# Shaping a nanobody against toxin Y4kP

Target, the bacterial toxin Y4kP: MKIEWLPVAEKNRASQLAYVAERNLWAAIDMGDAIEAAVERLVEHPHIGRLGRREGTRELVVVGTPYVIAYRIESETVVILRLLHGAQRWPRRL

Starting nanobody, numbered sequentially like the target: EVQLQASGGGLVQAGGSLRLSCAASGRISSILIVAWFRQAPGKEREFVTAIIWSSDLTSYTDSVKGRFTISRDNAKNTVYLEMNSLKPEDTAVYYCATVTEKGGAPHTDEEIYNYWGQGTQVTVSS

Backbone model:
């Protein structure tokens, strides 16, 4: 499977990592590694995420973090739609 | 091992600017975080700012936020500290340091840093 990040999802990742890094650079390193590991699992097993809150989407919890990857599967590509904190209000559209 | 060369210090008037450099050599692929610390006469060495070597993620102590910027030039294996709006209380010897192995202590704790450059003096006159 190929991975594509929507621009908004890249911004989500950058913003979440920057927020964490201000207080704890070690936590930011760990979170970055956890996100990469979660994405690698989607490359090998794209259907492991639960069915998402929005139709046609799936959600994978990033292990060891409070973050969730919202994604969909399009042909042979996993499209990363968002990276959100699990306690955040879910956007109306993905 | 890692060797660090700090430079760029000098005398500047309040409100002025300086750019410090920290050139890294040796086993630079092992570097995780590069930080600047400073020590004023008669005071304990204190954390100023840090950058993750592999990314643009940074952390700043509150007293320098908005005035100081840390950055990295990958091609030169050099970290910069751009200091603007300098104040007399910024007067100190500035040290760059690296950590190459993750520990349990925060990145602001100088004791985790295993390689240190020689200091460069920054003096801000009123």
């Amino acid at each position: 499977m190929k991975i594509e990040w929507l621009p908004v999802a890249e911004k989500n990742r950058a913003s979440q990592l920057a927020y964490v890094a201000e207080r704890n650079l070690w936590a930011a390193i760990d979170m970055g590694d956890a996100i990469e590991a979660a994405v690698e699992r989607l490359v090998e097993h794209p259907h492991i995420g639960r069915l998402g809150r929005r139709e046609g989407t799936r959600e994978l919890v990033v292990v060891g973090t409070p973050y969730v990857i919202a994604y969909r599967i399009e042909s042979e590509t996993v499209v990363i739609l968002r990276l959100l904190h699990g306690a955040q209000r879910w956007p109306r559209r993905l | 091992e890692v060797q660090l060369q700090a430079s760029g210090g000098g005398l500047v008037q309040a409100g002025g600017s300086l750019r410090l450099s920290c050139a890294a050599s040796g086993r630079i692929s092992s570097i995780l975080i590069v930080a600047w610390f400073r020590q004023a006469p008669g005071k304990e060495r204190e954390f100023v700012t840090a950058i993750i070597w592999s990314s643009d993620l940074t952390s700043y102590t509150d007293s320098v936020k908005g005035r100081f910027t840390i950055s990295r030039d990958n091609a030169k294996n050099t970290v910069y500290l751009e200091m603007n709006s300098l104040k007399p209380e910024d007067t100190a010897v500035y040290y760059c340091a690296t950590v190459t192995e993750k520990g349990g202590a925060p990145h602001t704790d100088e004791e985790i840093y295993n390689y240190w450059g020689q200091g460069t003096q920054v003096t801000v006159s009123s």

Every structure and binding outcome here was predicted from a modeled interface, not measured.

## 1. L57I+V99F

In the starting design, our first reference, binder L57 in CDR2 lay against target L17, A18 and A21, while V99 in CDR3 touched target W26. L57I+V99F was predicted to weaken binding greatly. No reliable complex emerged, so crowding by phenylalanine or a poor isoleucine fit could only be suspected.

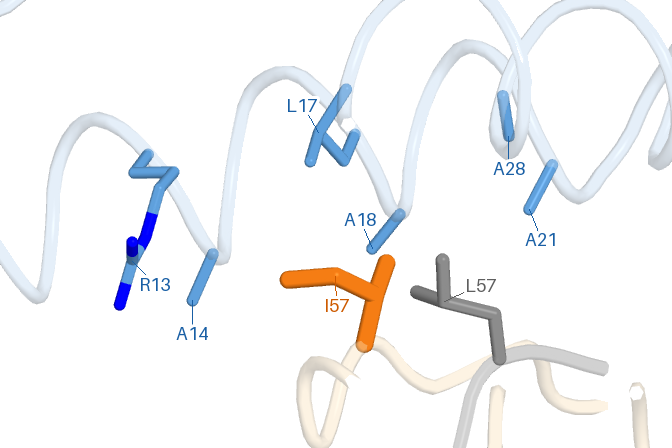
L57I near target L17, A18 and A21, with the old side chain gray, the new one orange and target residues blue. These views use one predicted model apiece and draw its polar contacts as dashes; some don't hold up in repeat predictions, and the text doesn't count them.

## 2. L32I+E101K+A105L

Binder L32 in CDR1 rested on target W26. In CDR3, E101 grazed that tryptophan and A105 hydrogen-bonded to it through its backbone. With L32I+E101K+A105L, the predicted outcome was an improvement, and this mutant became the reference. Those contacts persisted, though binder L57 lost target A18. The contacts did not explain the gain, and no single replacement could be credited.

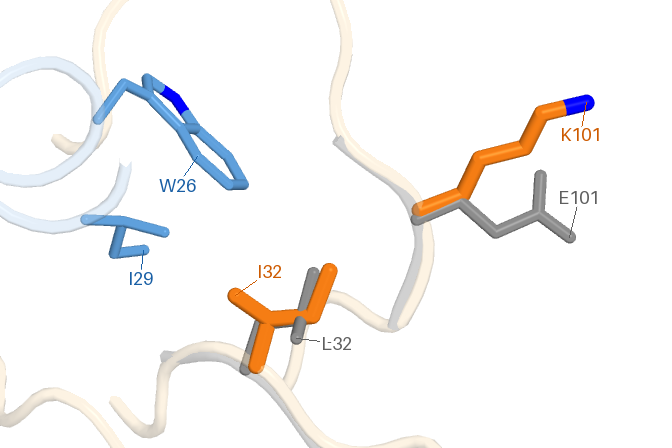
L32I and E101K beside target W26 and I29.

## 3. I32P+L57V+T58I

Binder I32 touched target W26, L57 met target L17 and A21, and T58 brushed target A21, E22 and L25. I32P+L57V+T58I severely impaired predicted binding. The mutant had no dependable docking position. Proline may have distorted CDR1, or valine may have been too short to reach the helix.

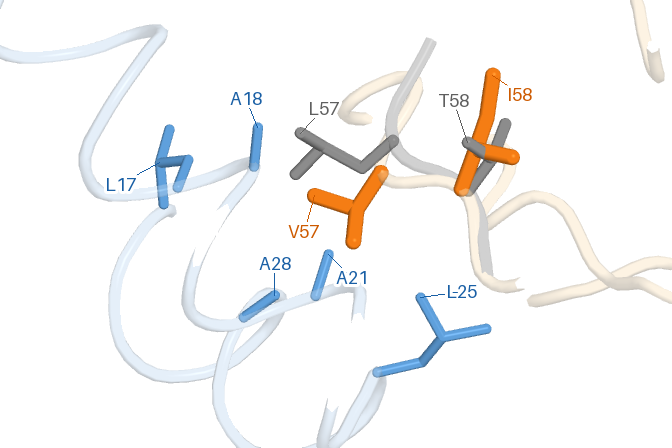
L57V and T58I, laid onto the earlier pose, near target L17, A21 and L25.

## 4. I52P

Binder I52 in CDR2 covered the hydrophobic target residues L25 and I29. What I52P produced in the model was weaker binding. Proline kept both contacts, and binder L57 gained target A28. Lost contacts were therefore no explanation, but proline's rigid ring may have strained the backbone.

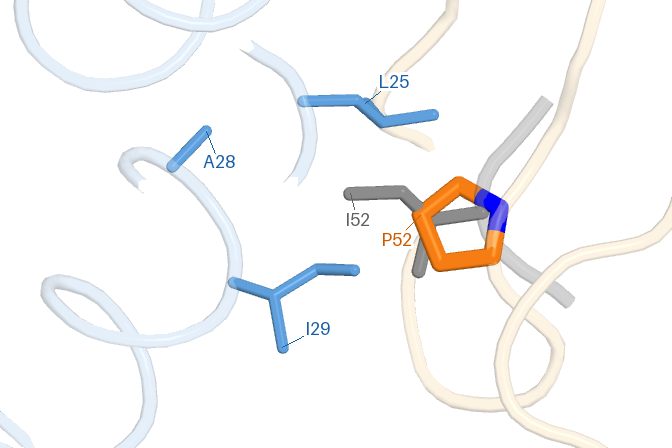
I52P beside target L25, A28 and I29.

## 5. L57F+H107L

Binder L57 sat against target L17 and A21. H107 in CDR3 nestled against target N24 and L25 and hydrogen-bonded to the L25 backbone. In the L57F+H107L mutant, the predicted interaction was greatly weakened. No trustworthy complex formed. Leucine's side chain cannot make hydrogen bonds, and phenylalanine may have crowded the helix, but these effects were not separated.

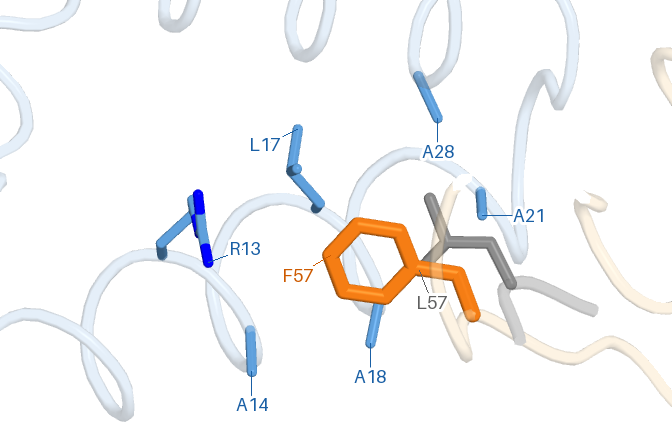
L57F near target L17, A18 and A21.

## 6. H107Y

This replacement altered only binder H107, the partner of target N24 and L25. H107Y was predicted to weaken binding sharply. Tyrosine touched both residues and also target W26, but the hydrogen bond to the L25 backbone disappeared. The larger ring probably could not place its polar group where histidine had.

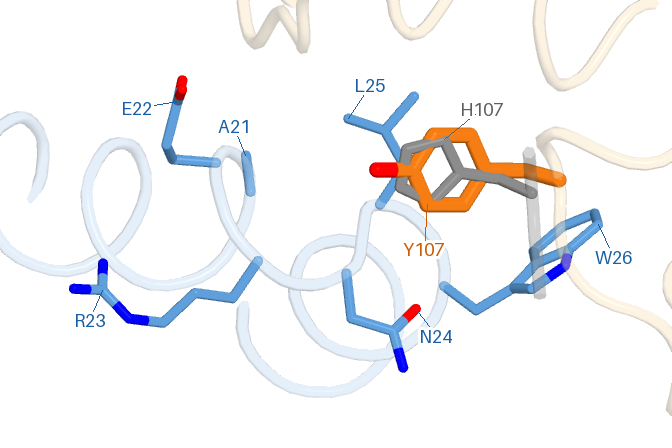
H107Y beside target N24, L25 and W26.

## 7. I32L+K102R

Binder I32 and K102 both leaned on target W26, and K102 also formed a salt bridge with target D30. After I32L+K102R, the computed outcome was essentially no change, and the reference stayed. Both conservative replacements preserved these contacts, while binder I33 lost target I29. They could have been individually neutral or have offset each other.

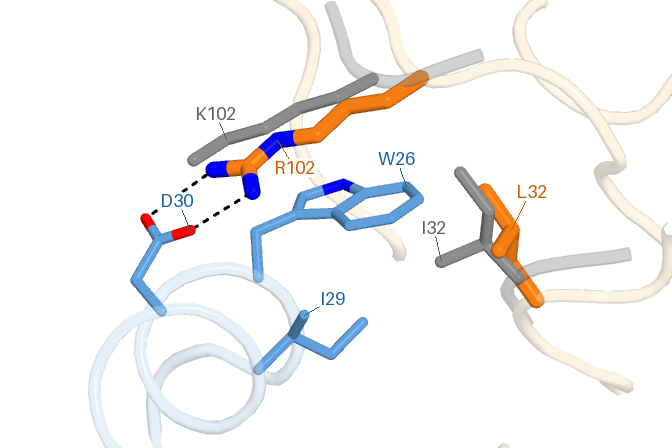
K102R and I32L near target W26, I29 and D30.

## 8. I52L+S59W+K102R

Binder I52 spanned target L25 and I29, and K102 engaged target W26 and D30. S59 in CDR2 touched target L25 and hydrogen-bonded to the target E22 backbone. I52L+S59W+K102R badly impaired modeled binding. Arginine kept lysine's contacts and added a hydrogen bond to the W26 backbone, but leucine lost L25 and binder I33 lost I29. Tryptophan lay on target A21 and L25 without serine's hydrogen bond. Disruption of CDR2 was a plausible cause.

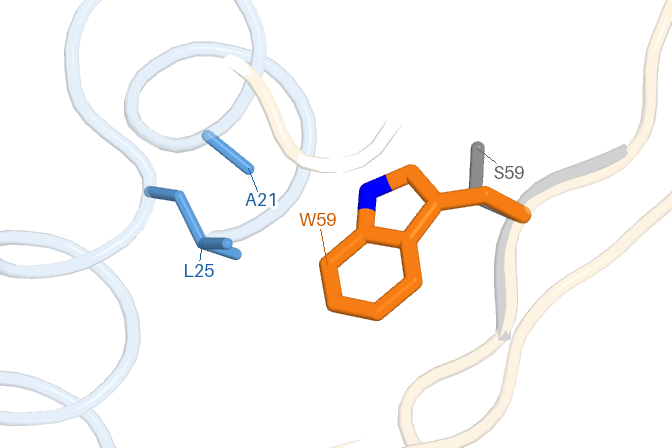
S59W near target A21 and L25, with the old binder laid onto the new pose.

## 9. S59T+L105F+I112L

Binder S59 bonded to the target E22 backbone. In CDR3, the L105 backbone bonded to target W26, which I112 also touched. What S59T+L105F+I112L produced was far weaker predicted binding. The model found no convincing arrangement, leaving it unclear whether added bulk or altered branching was responsible.

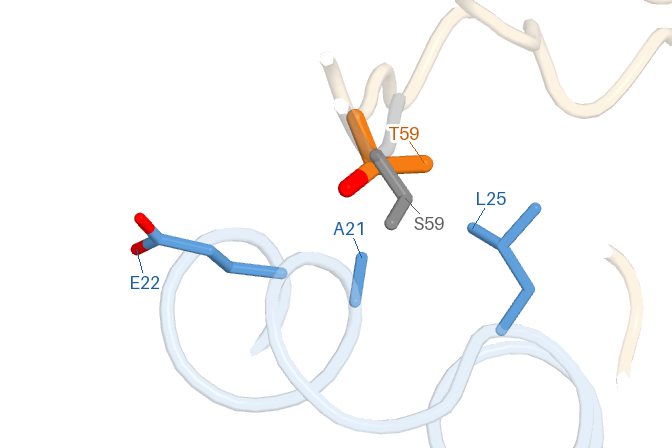
S59T beside target A21, E22 and L25.

## 10. K102W+H107L

Binder K102 paired with target D30 while touching W26, and H107 held the target L25 backbone. In the K102W+H107L mutant, the modeled interaction was drastically weakened. No credible complex remained. Neither new side chain could supply its predecessor's salt bridge or hydrogen bond, which probably contributed.

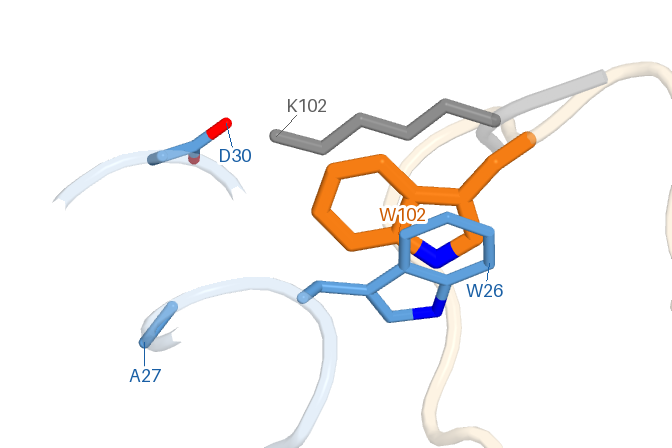
K102W, laid onto the earlier pose, near target W26 and D30.

## 11. I32V+S59R+V99F

Binder I32 and V99 both contacted target W26, while S59 met target E22 and L25. I32V+S59R+V99F was predicted to weaken binding heavily. Placement on the target became uncertain. Both mutants containing V99F had now fared this way, suggesting limited room there, although that replacement was not isolated.

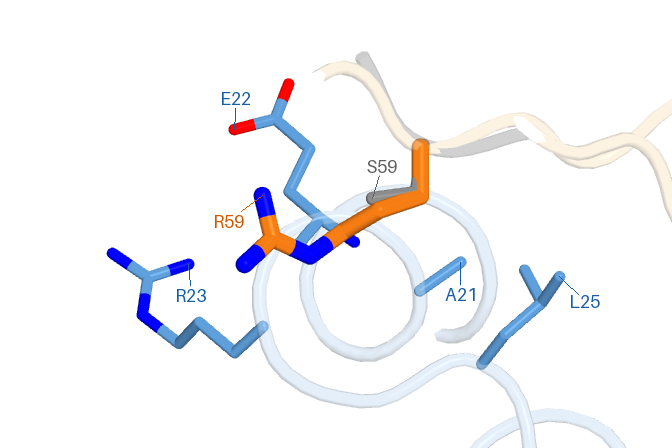
S59R beside target A21, E22 and L25.

## 12. I33G+K101W

Binder I33 in CDR1 lay across target L25, W26 and I29, whereas K101 only skimmed W26. For I33G+K101W, the predicted outcome was a steep decline. No well-defined complex was obtained. Glycine removed a central hydrophobic side chain and likely left a gap, though the bulky tryptophan may also have interfered.

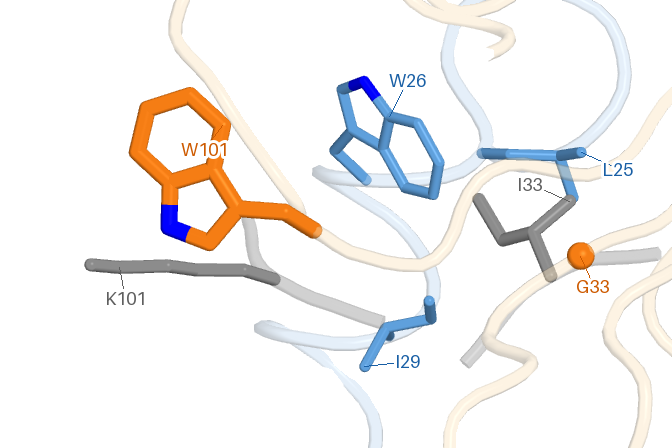
I33G and K101W near target L25, W26 and I29.

## 13. K102R

Binder K102, which touched target W26 and paired with target D30, was now replaced alone. K102R improved predicted binding and became part of the reference. Both contacts remained, although binder I33 lost target I29. Arginine's flat, charged tip may suit an aromatic ring next to a carboxylate better than lysine's amine does. This result also suggested that I32L had canceled the benefit in mutant 7.

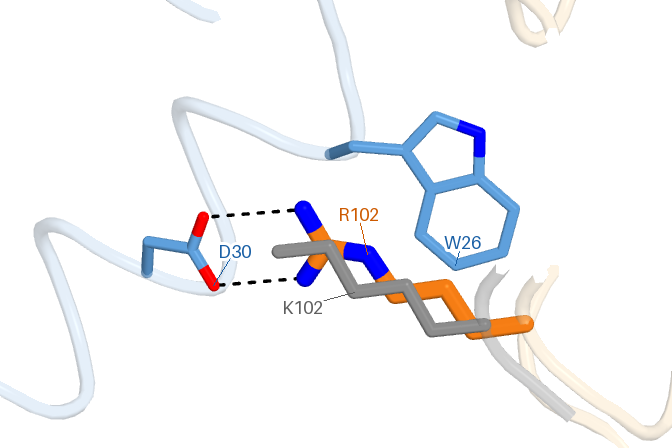
K102R beside target W26 and D30.

## 14. D56G+G103S

Neither binder D56 in CDR2 nor G103 in CDR3 touched the target consistently. What D56G+G103S produced was tighter predicted binding, and both replacements were carried forward. Serine just reached target W26, glycine made no lasting contact, and binder L57 regained target A18. The loops may have settled more favorably, but neither replacement could be singled out.

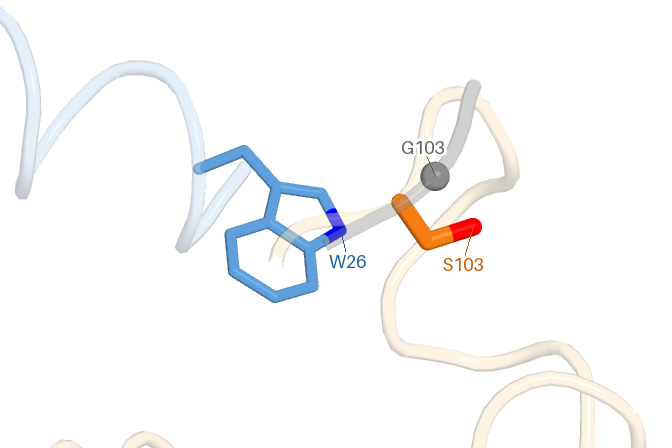
G103S near target W26.

## 15. H107E

Binder H107 still touched target N24 and L25 and bonded to the L25 backbone. In the H107E mutant, the predicted interaction was weakened. Glutamate kept the L25 contact and hydrogen bond but lost N24. Binder L57 also lost target A21, and S59 lost its bond and contact with target E22. Together with H107Y, this suggested that histidine's shape and hydrogen bonding both mattered.

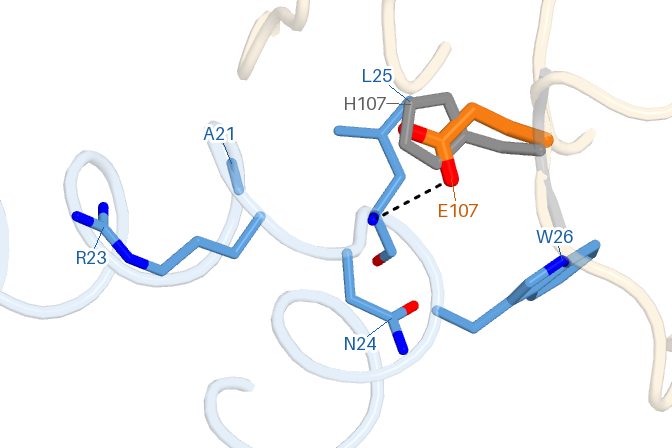
H107E beside target N24, L25 and W26.

## 16. A50P+I112L

Binder A50 in CDR2 made only glancing contact with target L25, and I112 rested on target W26. A50P+I112L was predicted to weaken binding greatly. Proline pressed against L25 and leucine retained W26, but binder L57 lost target A18, and S59 lost both L25 and its bond to the target E22 backbone. Proline may have displaced CDR2, although I112L could have contributed.

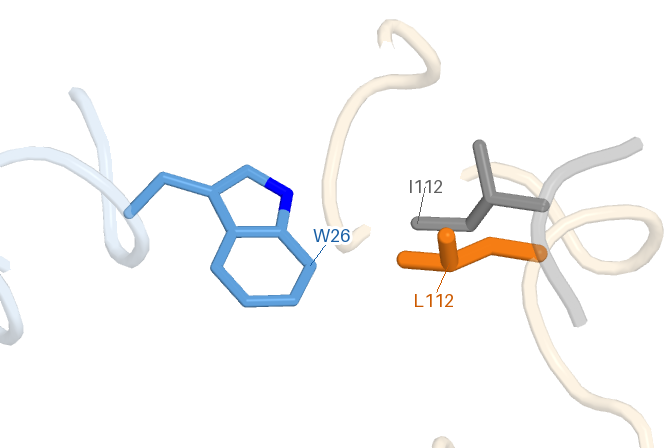
I112L beside target W26.

## 17. G104P

Binder G104 in CDR3 had no persistent contact with the target. With G104P, the predicted outcome was little change, and the reference was retained. Proline likewise stayed clear of the target, while binder L57 lost target A18. This spot in the loop apparently tolerated a rigid residue.

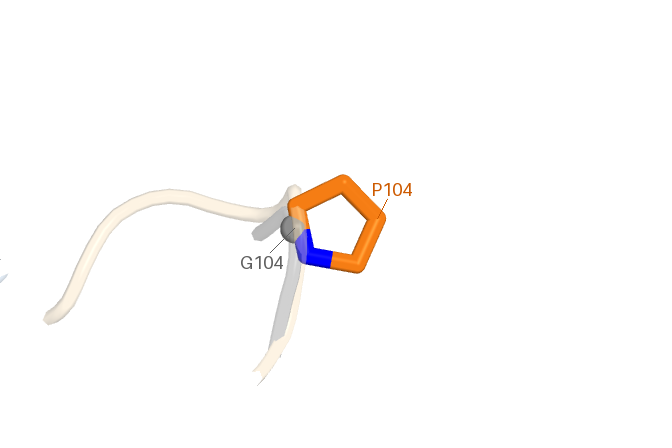
G104P, with no target residue close enough to be drawn.

## What the predictions favor

The best design was mutant 14, carrying L32I+D56G+E101K+K102R+G103S+A105L. Its interface was modeled with confidence, and it was predicted to bind far better than the starting nanobody.

Final sequence: EVQLQASGGGLVQAGGSLRLSCAASGRISSIIIVAWFRQAPGKEREFVTAIIWSSGLTSYTDSVKGRFTISRDNAKNTVYLEMNSLKPEDTAVYYCATVTKRSGLPHTDEEIYNYWGQGTQVTVSS

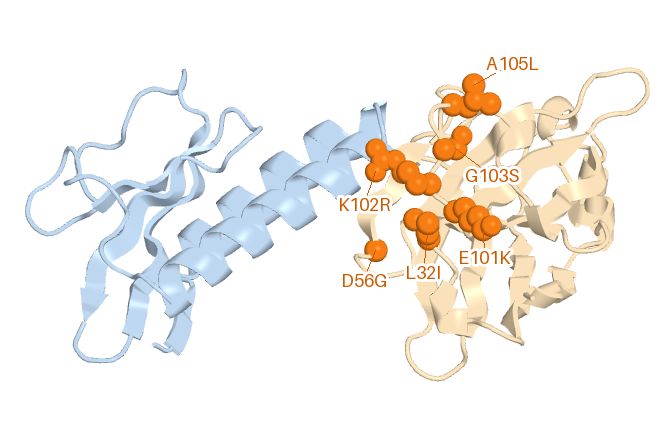
The whole final complex, with the target pale blue, the binder pale orange and side chains that differ from the start as orange spheres.

The predictions favored a close hydrophobic fit around target L25 and W26. Binder I32, I33, V99 and I112 supplied aliphatic side chains against W26, I33 and I52 covered L25, and I52 also reached target I29. Binder L57 lay along target L17, A18 and A21.

Polar contacts completed the site. The model preferred arginine at binder position 102, touching target W26 and pairing with D30, and histidine at 107, fitting target N24 while bonding to the L25 backbone. The small binder S59 bonded to the target E22 backbone, framework K65 formed a salt bridge with E22, and the binder L105 backbone bonded to W26.

The predictions argued most directly against tyrosine or glutamate at binder position 107 and proline at 52. More tentatively, because these replacements came in combinations, they discouraged bulky residues at 57, 59 and 99, proline at 32 or 50, glycine at 33, leucine at 112 and loss of the positive charge at 102.